Recognition of Msr2443 by a nanobody

A glutamine at the end of a helix marked the centre of the site on the Msr2443 protein. Several side chains of a nanobody, the binder in this study, gathered around it, and nearby lay a hydrophobic patch and a loop bearing an aspartate. All structures were computer models, and the effects on binding were predicted from those models rather than measured.

Target sequence: MVSEPTVADATNRIYESLQADNADLDAHIATLKAALAREGLKQAVFDPARLAQNNRSGRKLMQAYFRQRGVTVKYSAS

Starting nanobody sequence: QVQLVESGGALVQPGGSLRLSCAASGFTDSIYNMRWYRQAPGKEREWVAGILAGSGFPSYEDSVKGRFTISRDDARNTVYLQMNSLKPEDTAVYYCAALDKDYGSFPPEHGYWGQGTQVTVSS

Co-folded model of the target and the binder:
């Protein structure tokens, strides 16, 4: 049985996309946006240790890119 | 700057194994997230596997899962691709690539590429 992707599922697909040459990244962001709405969440939380680009500049660029696509990104403490 | 050099490509029979190496030299502190790609004749280059610099988290393309293993030796600035149960469709030039740690774009793009090593799987 296949259900609608959760926020966790969509987040994992984004980690994999960034490893896989950004494959379908914009589609995965749209999936995340829909999952956030279904789960009543306002923010997506990413583990910075799993990002392809884990520095202050890269995290800011990611936040800006996602914001333009309607998703607010926060980073977990590690 | 940074140089990536692949090695280990060879002619092998179906079902065989090979281990590819990608050695990084130069300003290696500037690289992040080493990856393997391959390109078969007449096809577009495709991502095969990657490994995160910090966490060591590996990722694989679906057709190689369970057969290929990516690993890293930080002391030698080298990434390996262990390829088992090789099939004729694995025949390709294999390329190593890495992200630049401080590149200024998102989505991230590769800053460094190797020249490639040929893997041929044929009976």

Residues are numbered sequentially along each chain, not by an antibody scheme. The target's glutamine, Gln19, met the nanobody's framework and its first two binding loops, CDR1 and CDR2, while the third loop, CDR3, covered the hydrophobic patch. Each design was made from the best design so far and compared with it.

The first design carried Phe106Met in CDR3. The phenylalanine had rested on the patch, against target Leu18, Leu25, Leu61, Met62, Tyr65 and Phe66. The mutation was expected to reduce affinity. The methionine could not be placed reliably, but a flexible chain probably covered this broad surface less well than a rigid ring.

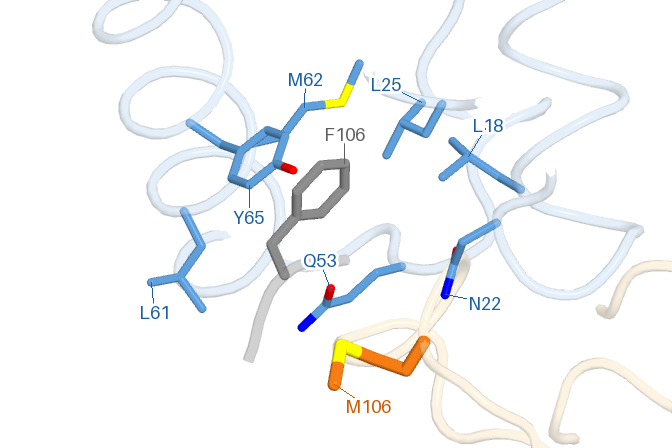
Phe106Met is overlaid on the earlier pose, with the old side chain gray, the new one orange and target residues blue, including Leu18, Leu25, Leu61 and Tyr65. Here and below, any dashes link polar atoms that lie close in one sampled model; a bond that most other predictions lack is treated as absent in the text.

Next door, Ser105Asp replaced a serine that had only grazed target Gln53 and Leu61. Predicted affinity fell. No dependable binding geometry emerged, though a carboxylate beside the hydrophobic patch may have been costly to strip of water.

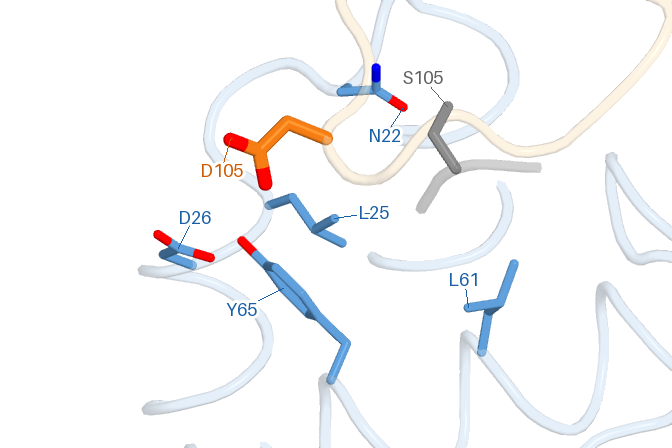
Ser105Asp is overlaid on the earlier pose near target Asn22, Leu25, Asp26, Leu61 and Tyr65.

In CDR2, Leu52Glu changed a leucine that lay against target Gln19 and Arg50. This too was expected to reduce affinity, and the glutamate's contacts remained uncertain. A nearby arginine does not guarantee a salt bridge, and the leucine may have suited the nonpolar stems of these target side chains.

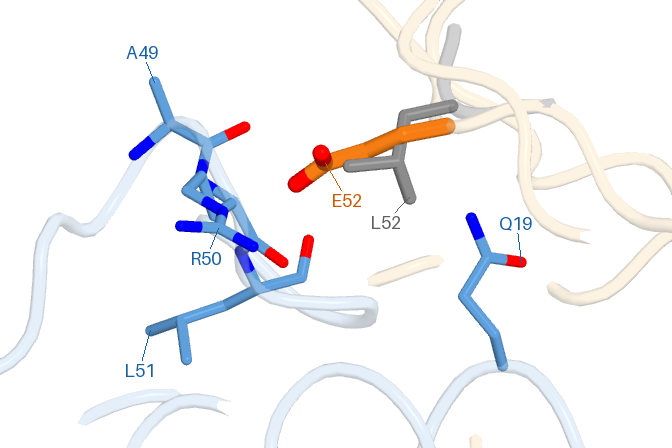
Leu52Glu is superimposed on the earlier pose beside target Gln19, Ala49, Arg50 and Leu51.

Ile51Asn was then paired with Phe106Gly. The isoleucine had brushed target Gln19, whereas the phenylalanine had spanned the hydrophobic patch. Weaker binding was predicted, with no reliable pose. Glycine would leave the patch uncovered and asparagine might disturb the nanobody's own packing, but their effects could not be separated.

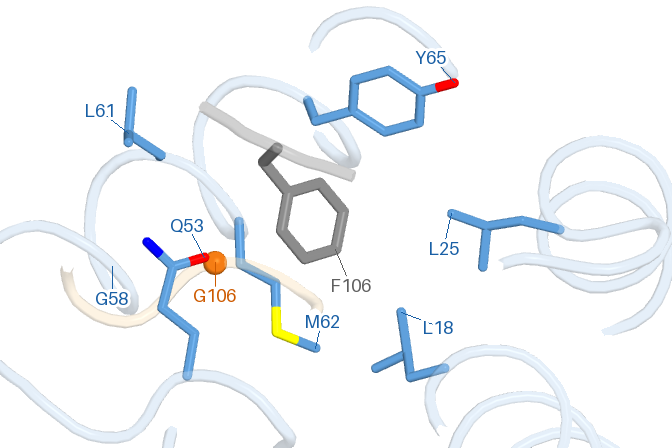
Phe106Gly is overlaid on the earlier pose among target Leu18, Leu25, Leu61, Met62 and Tyr65.

Asn33Asp and Asp102Ser altered two polar contacts. The asparagine, in CDR1, had lain against target Ala52 and hydrogen-bonded to its backbone, and the aspartate, in CDR3, had hydrogen-bonded to target Asn55. Together they were expected to reduce affinity. The new contacts were unresolved, but either bond could have suffered, since aspartate lacks asparagine's donor group and serine has a shorter reach.

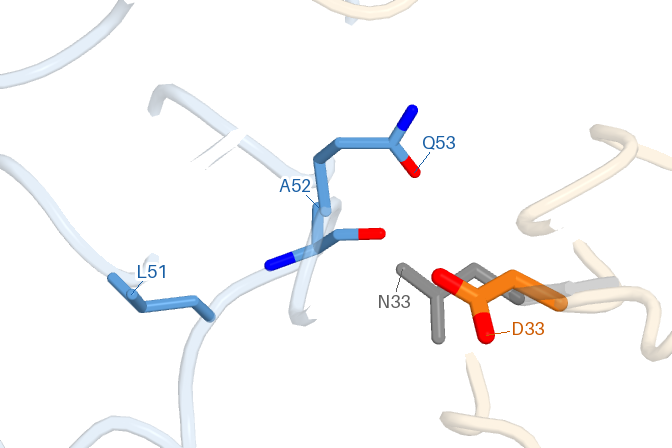
Asn33Asp is shown with target Leu51, Ala52 and Gln53.

Another design combined Gly50Tyr in CDR2 with Gly104Ala in CDR3, where the glycines had made glancing contact with target Gln19 and Leu61, respectively. Modelled affinity declined, and the complex was poorly defined. One or both positions may have lacked room for a side chain or needed glycine's backbone freedom.

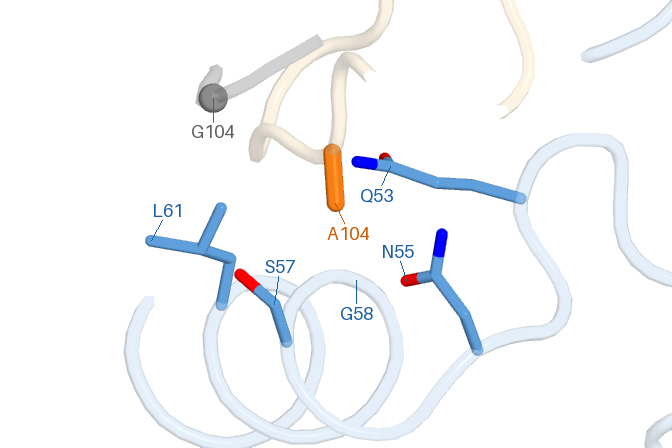
Gly104Ala is set on the earlier pose near target Gln53, Asn55, Ser57, Gly58 and Leu61.

Phe106Met returned in the company of His110Asn, exchanging both the ring on the hydrophobic patch and a CDR3 histidine that had skimmed target Asp21. The pair was expected to reduce affinity. Neither new residue could be located with confidence, and the asparagine evidently did not make up for the loss of the ring.

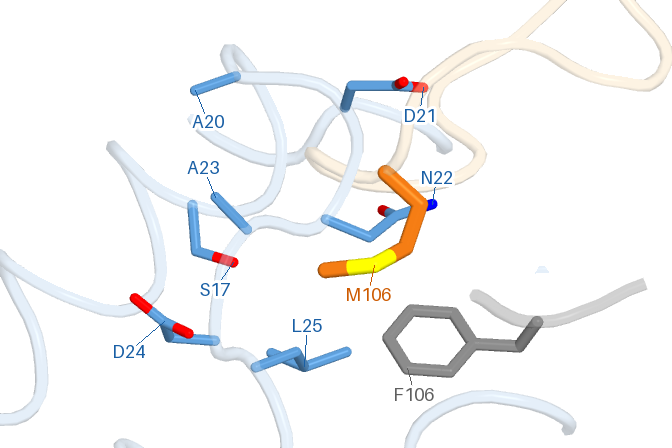
The design containing Phe106Met is overlaid on the earlier pose, with target Ser17 and Ala20 through Leu25 drawn.

Arg35Leu removed a CDR1 arginine that had leaned on target Gln19 and hydrogen-bonded to the backbone of Leu18 and Gln19. The prediction was for lower affinity. Although no trustworthy pose was obtained, a leucine side chain cannot donate hydrogen bonds to the carbonyls at a helix end, which was a likely cause.

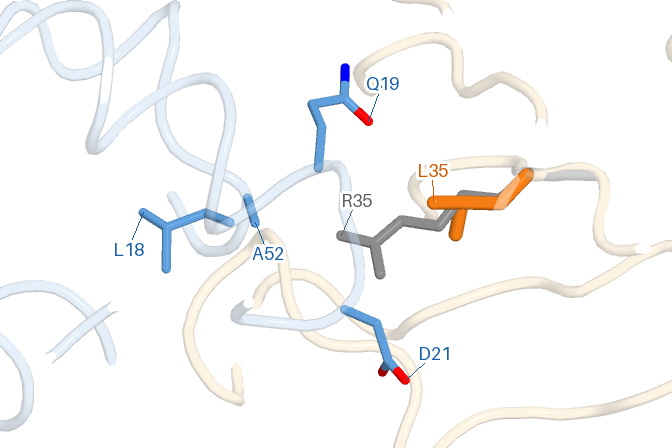
Arg35Leu is superimposed on the earlier pose with target Leu18, Gln19, Asp21 and Ala52.

Leu52Met put another nonpolar residue in place of the leucine lying on target Gln19 and Arg50. It was expected to reduce affinity, and its placement was unclear. Taken with the glutamate result, this suggested that leucine's branched shape mattered as well as its hydrophobicity.

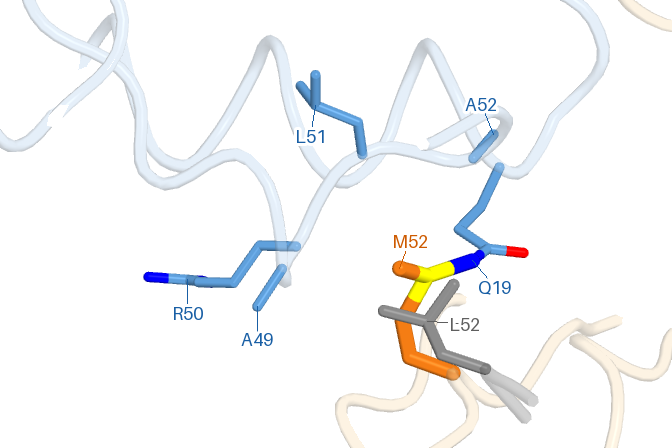
Leu52Met is shown beside target Gln19 and Ala49 through Ala52.

Phe57Tyr and Leu99Gly came together. The CDR2 phenylalanine had packed against target Arg50, and the CDR3 leucine had scarcely reached target Ala52. Computed affinity dropped, leaving the starting nanobody as the best design so far. Without a credible pose, the contacts could not show whether the added hydroxyl or a loosened CDR3 was responsible.

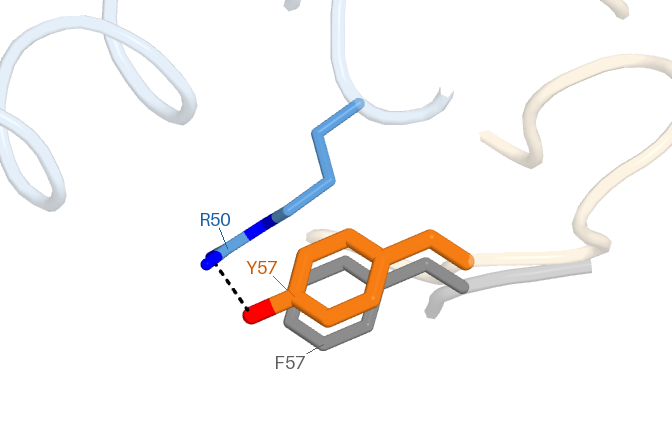
Phe57Tyr is shown next to target Arg50.

Tyr103Ser changed a CDR3 residue that had hydrogen-bonded to target Gln53 through its own backbone. The mutation was expected to enhance affinity, and it was carried forward. Serine kept the same backbone bond, so the ring appeared dispensable. That contact did not explain the gain, although a smaller side chain may have let the loop settle more easily.

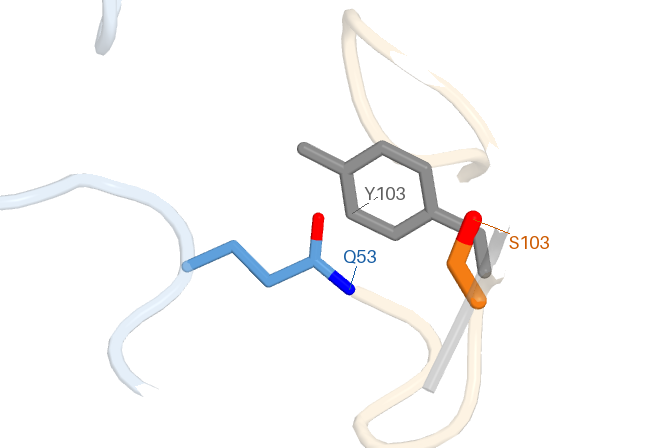
Tyr103Ser is shown with target Gln53.

On this background, Pro107Tyr replaced a CDR3 proline that now sat against target Asp21 and Asn22. Affinity was predicted to decrease. The tyrosine had no well-defined position, and the compact, rigid proline may have helped the loop fit in this arrangement.

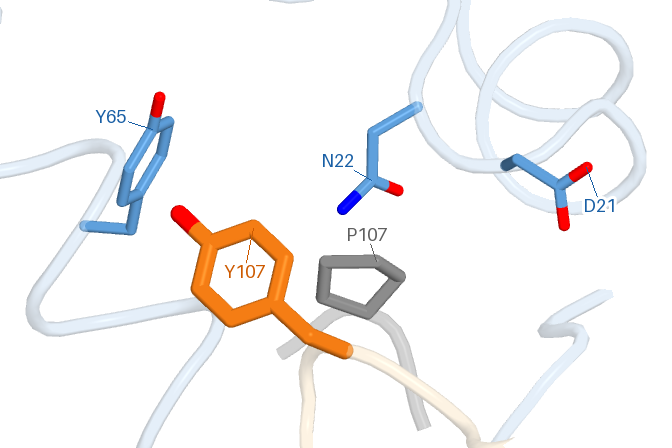
Pro107Tyr is shown near target Asp21, Asn22 and Tyr65.

Pro107Arg substituted a positive side chain for the same proline beside target Asp21 and Asn22. It was expected to reduce affinity sharply. No salt bridge could be established from the uncertain model, and any attraction to the aspartate was presumably outweighed by poor fit or an altered loop shape.

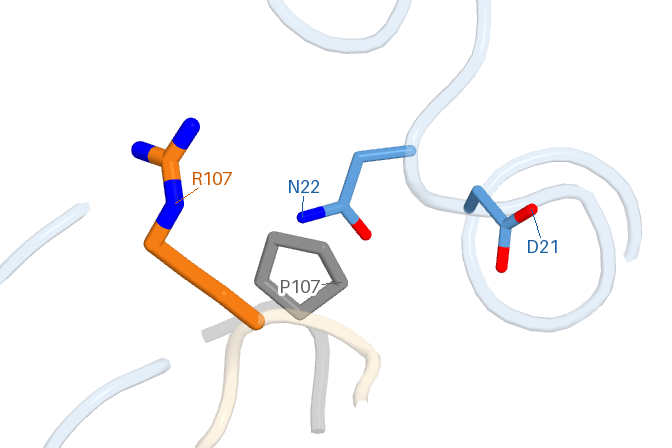
Pro107Arg is shown beside target Asp21 and Asn22.

Further along CDR3, Gly111Lys added a side chain where there had been no consistent contact with the target. Predicted affinity rose, and the mutation joined Tyr103Ser in the best design so far. The lysine formed a salt bridge with target Asp21. Elsewhere, nanobody Ser59 came to rest on target Glu16, and the backbone of nanobody Ser105 gained a hydrogen bond to target Gln53. Position 111 apparently let a positive charge reach the aspartate without giving up an existing contact.

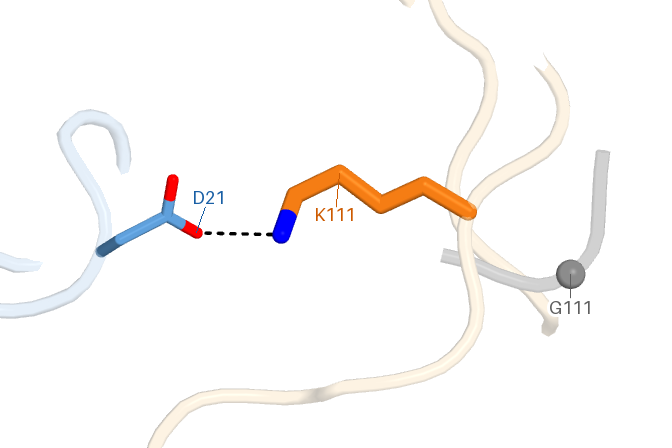
Gly111Lys is shown with target Asp21.

Ser55Phe was next combined with Ser103Asn. In the current model, Ser55 of CDR2 had nestled against target Ala49 and hydrogen-bonded to its backbone, while Ser103 only lightly touched target Gln53. A large loss of affinity was expected, and the new contacts could not be assigned. Phenylalanine would trade a hydrogen-bonding hydroxyl for bulk, a plausible cause, but the asparagine may have contributed.

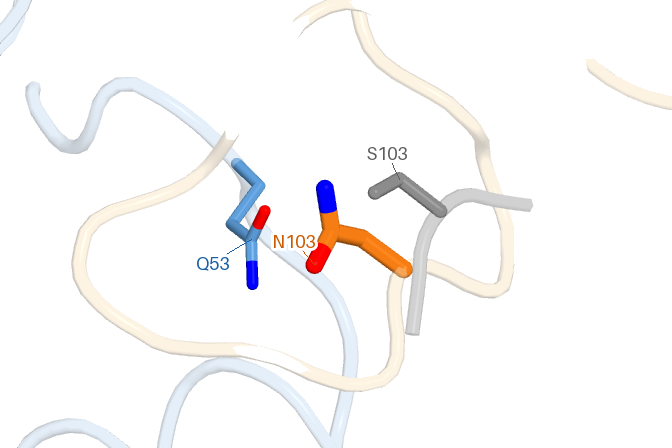
Ser103Asn is shown next to target Gln53.

Leu52Lys replaced the CDR2 leucine, which by then contacted target Gln19, Arg50 and Leu51. This was expected to reduce affinity greatly. The pose was unreliable, but lysine probably lost the leucine's fit, as glutamate and methionine seemed to, while also bringing a like charge toward target Arg50.

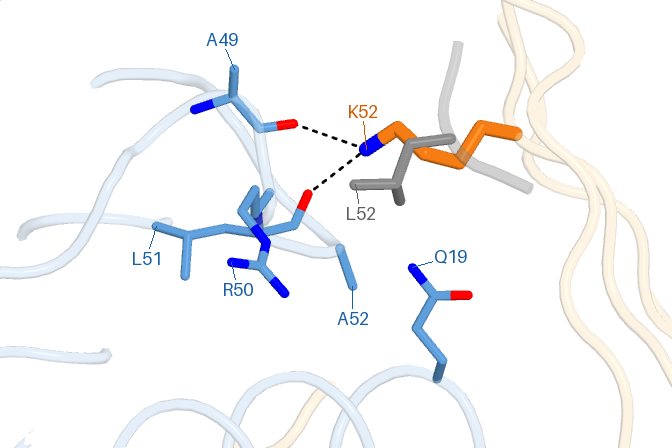
Leu52Lys is shown among target Gln19, Ala49, Arg50, Leu51 and Ala52.

Pro58Thr and Pro107Tyr exchanged two prolines. The one in CDR2 had barely met target Gln19, and the one in CDR3 had lain against target Asp21 and Asn22. The combination was expected to enhance affinity, and both mutations were kept. Thr58 made no persistent target contact, whereas Tyr107 packed against target Ser57 and Leu61. Nanobody Tyr32 gained a hydrogen bond to the backbone of target Leu51 and contact with target Asn54, and nanobody Asn33 gained a hydrogen bond to target Gln19. In exchange, nanobody Leu52 drew away from target Gln19 and Leu51, and nanobody Ser59 lost a hydrogen bond to that glutamine.

The tyrosine thus seemed to suit a rearranged interface. Its earlier, unfavorable test had lacked both Thr58 and Lys111, so either might have made the difference, and neither new mutation could be credited alone.

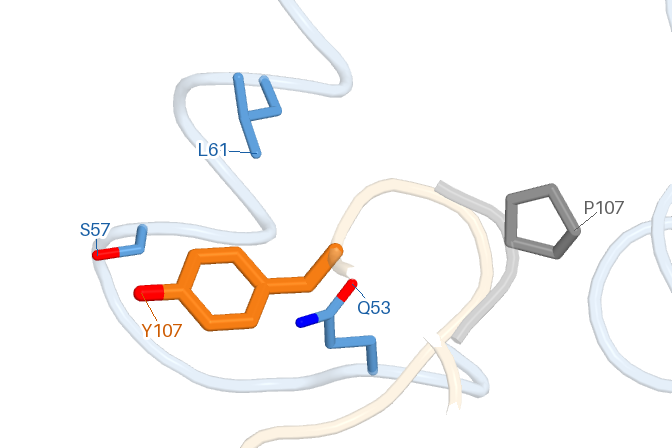
Pro107Tyr is shown with target Gln53, Ser57 and Leu61, with the previous nanobody overlaid on the new pose.

This design, carrying Pro58Thr, Tyr103Ser, Pro107Tyr and Gly111Lys, was the best of the series. Its predicted binding was far better than that of the starting nanobody, and its interface was modelled with moderate confidence.

Final nanobody sequence: QVQLVESGGALVQPGGSLRLSCAASGFTDSIYNMRWYRQAPGKEREWVAGILAGSGFTSYEDSVKGRFTISRDDARNTVYLQMNSLKPEDTAVYYCAALDKDSGSFYPEHKYWGQGTQVTVSS

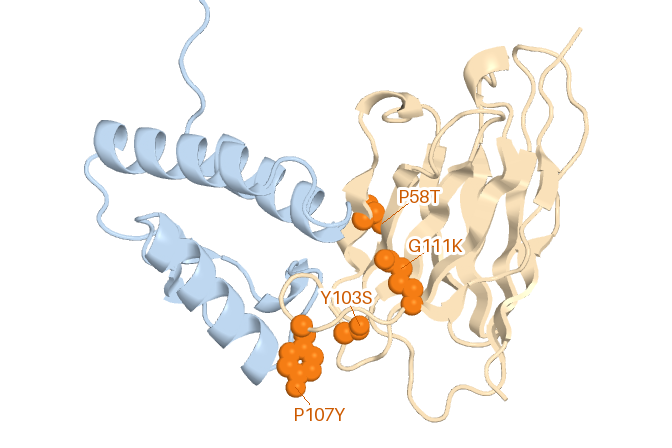
The whole final complex is shown with the target pale blue, the nanobody pale orange and the side chains that differ from the start as orange spheres.

Overall, the predictions favored a binder with an aromatic ring, Phe106, on the target patch of Leu18, Leu25, Leu61, Met62 and Tyr65. Around target Gln19 they favored the hydrogen-bond donors Asn33 and Arg35, with framework Trp47 packed alongside. Target Asp21 was best met by positive charge from Lys111 and Arg35, together with a hydrogen bond from framework Tyr37. In CDR2, the preferred design laid the nonpolar Leu52 and Phe57 against target Arg50 and offered the small hydroxyl of Ser55 to the backbone of target Ala49. In CDR3, serine was preferred at positions 103 and 105, and Ser105 ended up hydrogen-bonded to target Leu18 and Asn22.

The predictions argued against removing the nanobody's ring at 106 or its arginine at 35, replacing Leu52 with a charged or more flexible residue, and placing aspartate at 105 or arginine at 107. Tyrosine at 107 was favored only in the design that also held Thr58 and Lys111.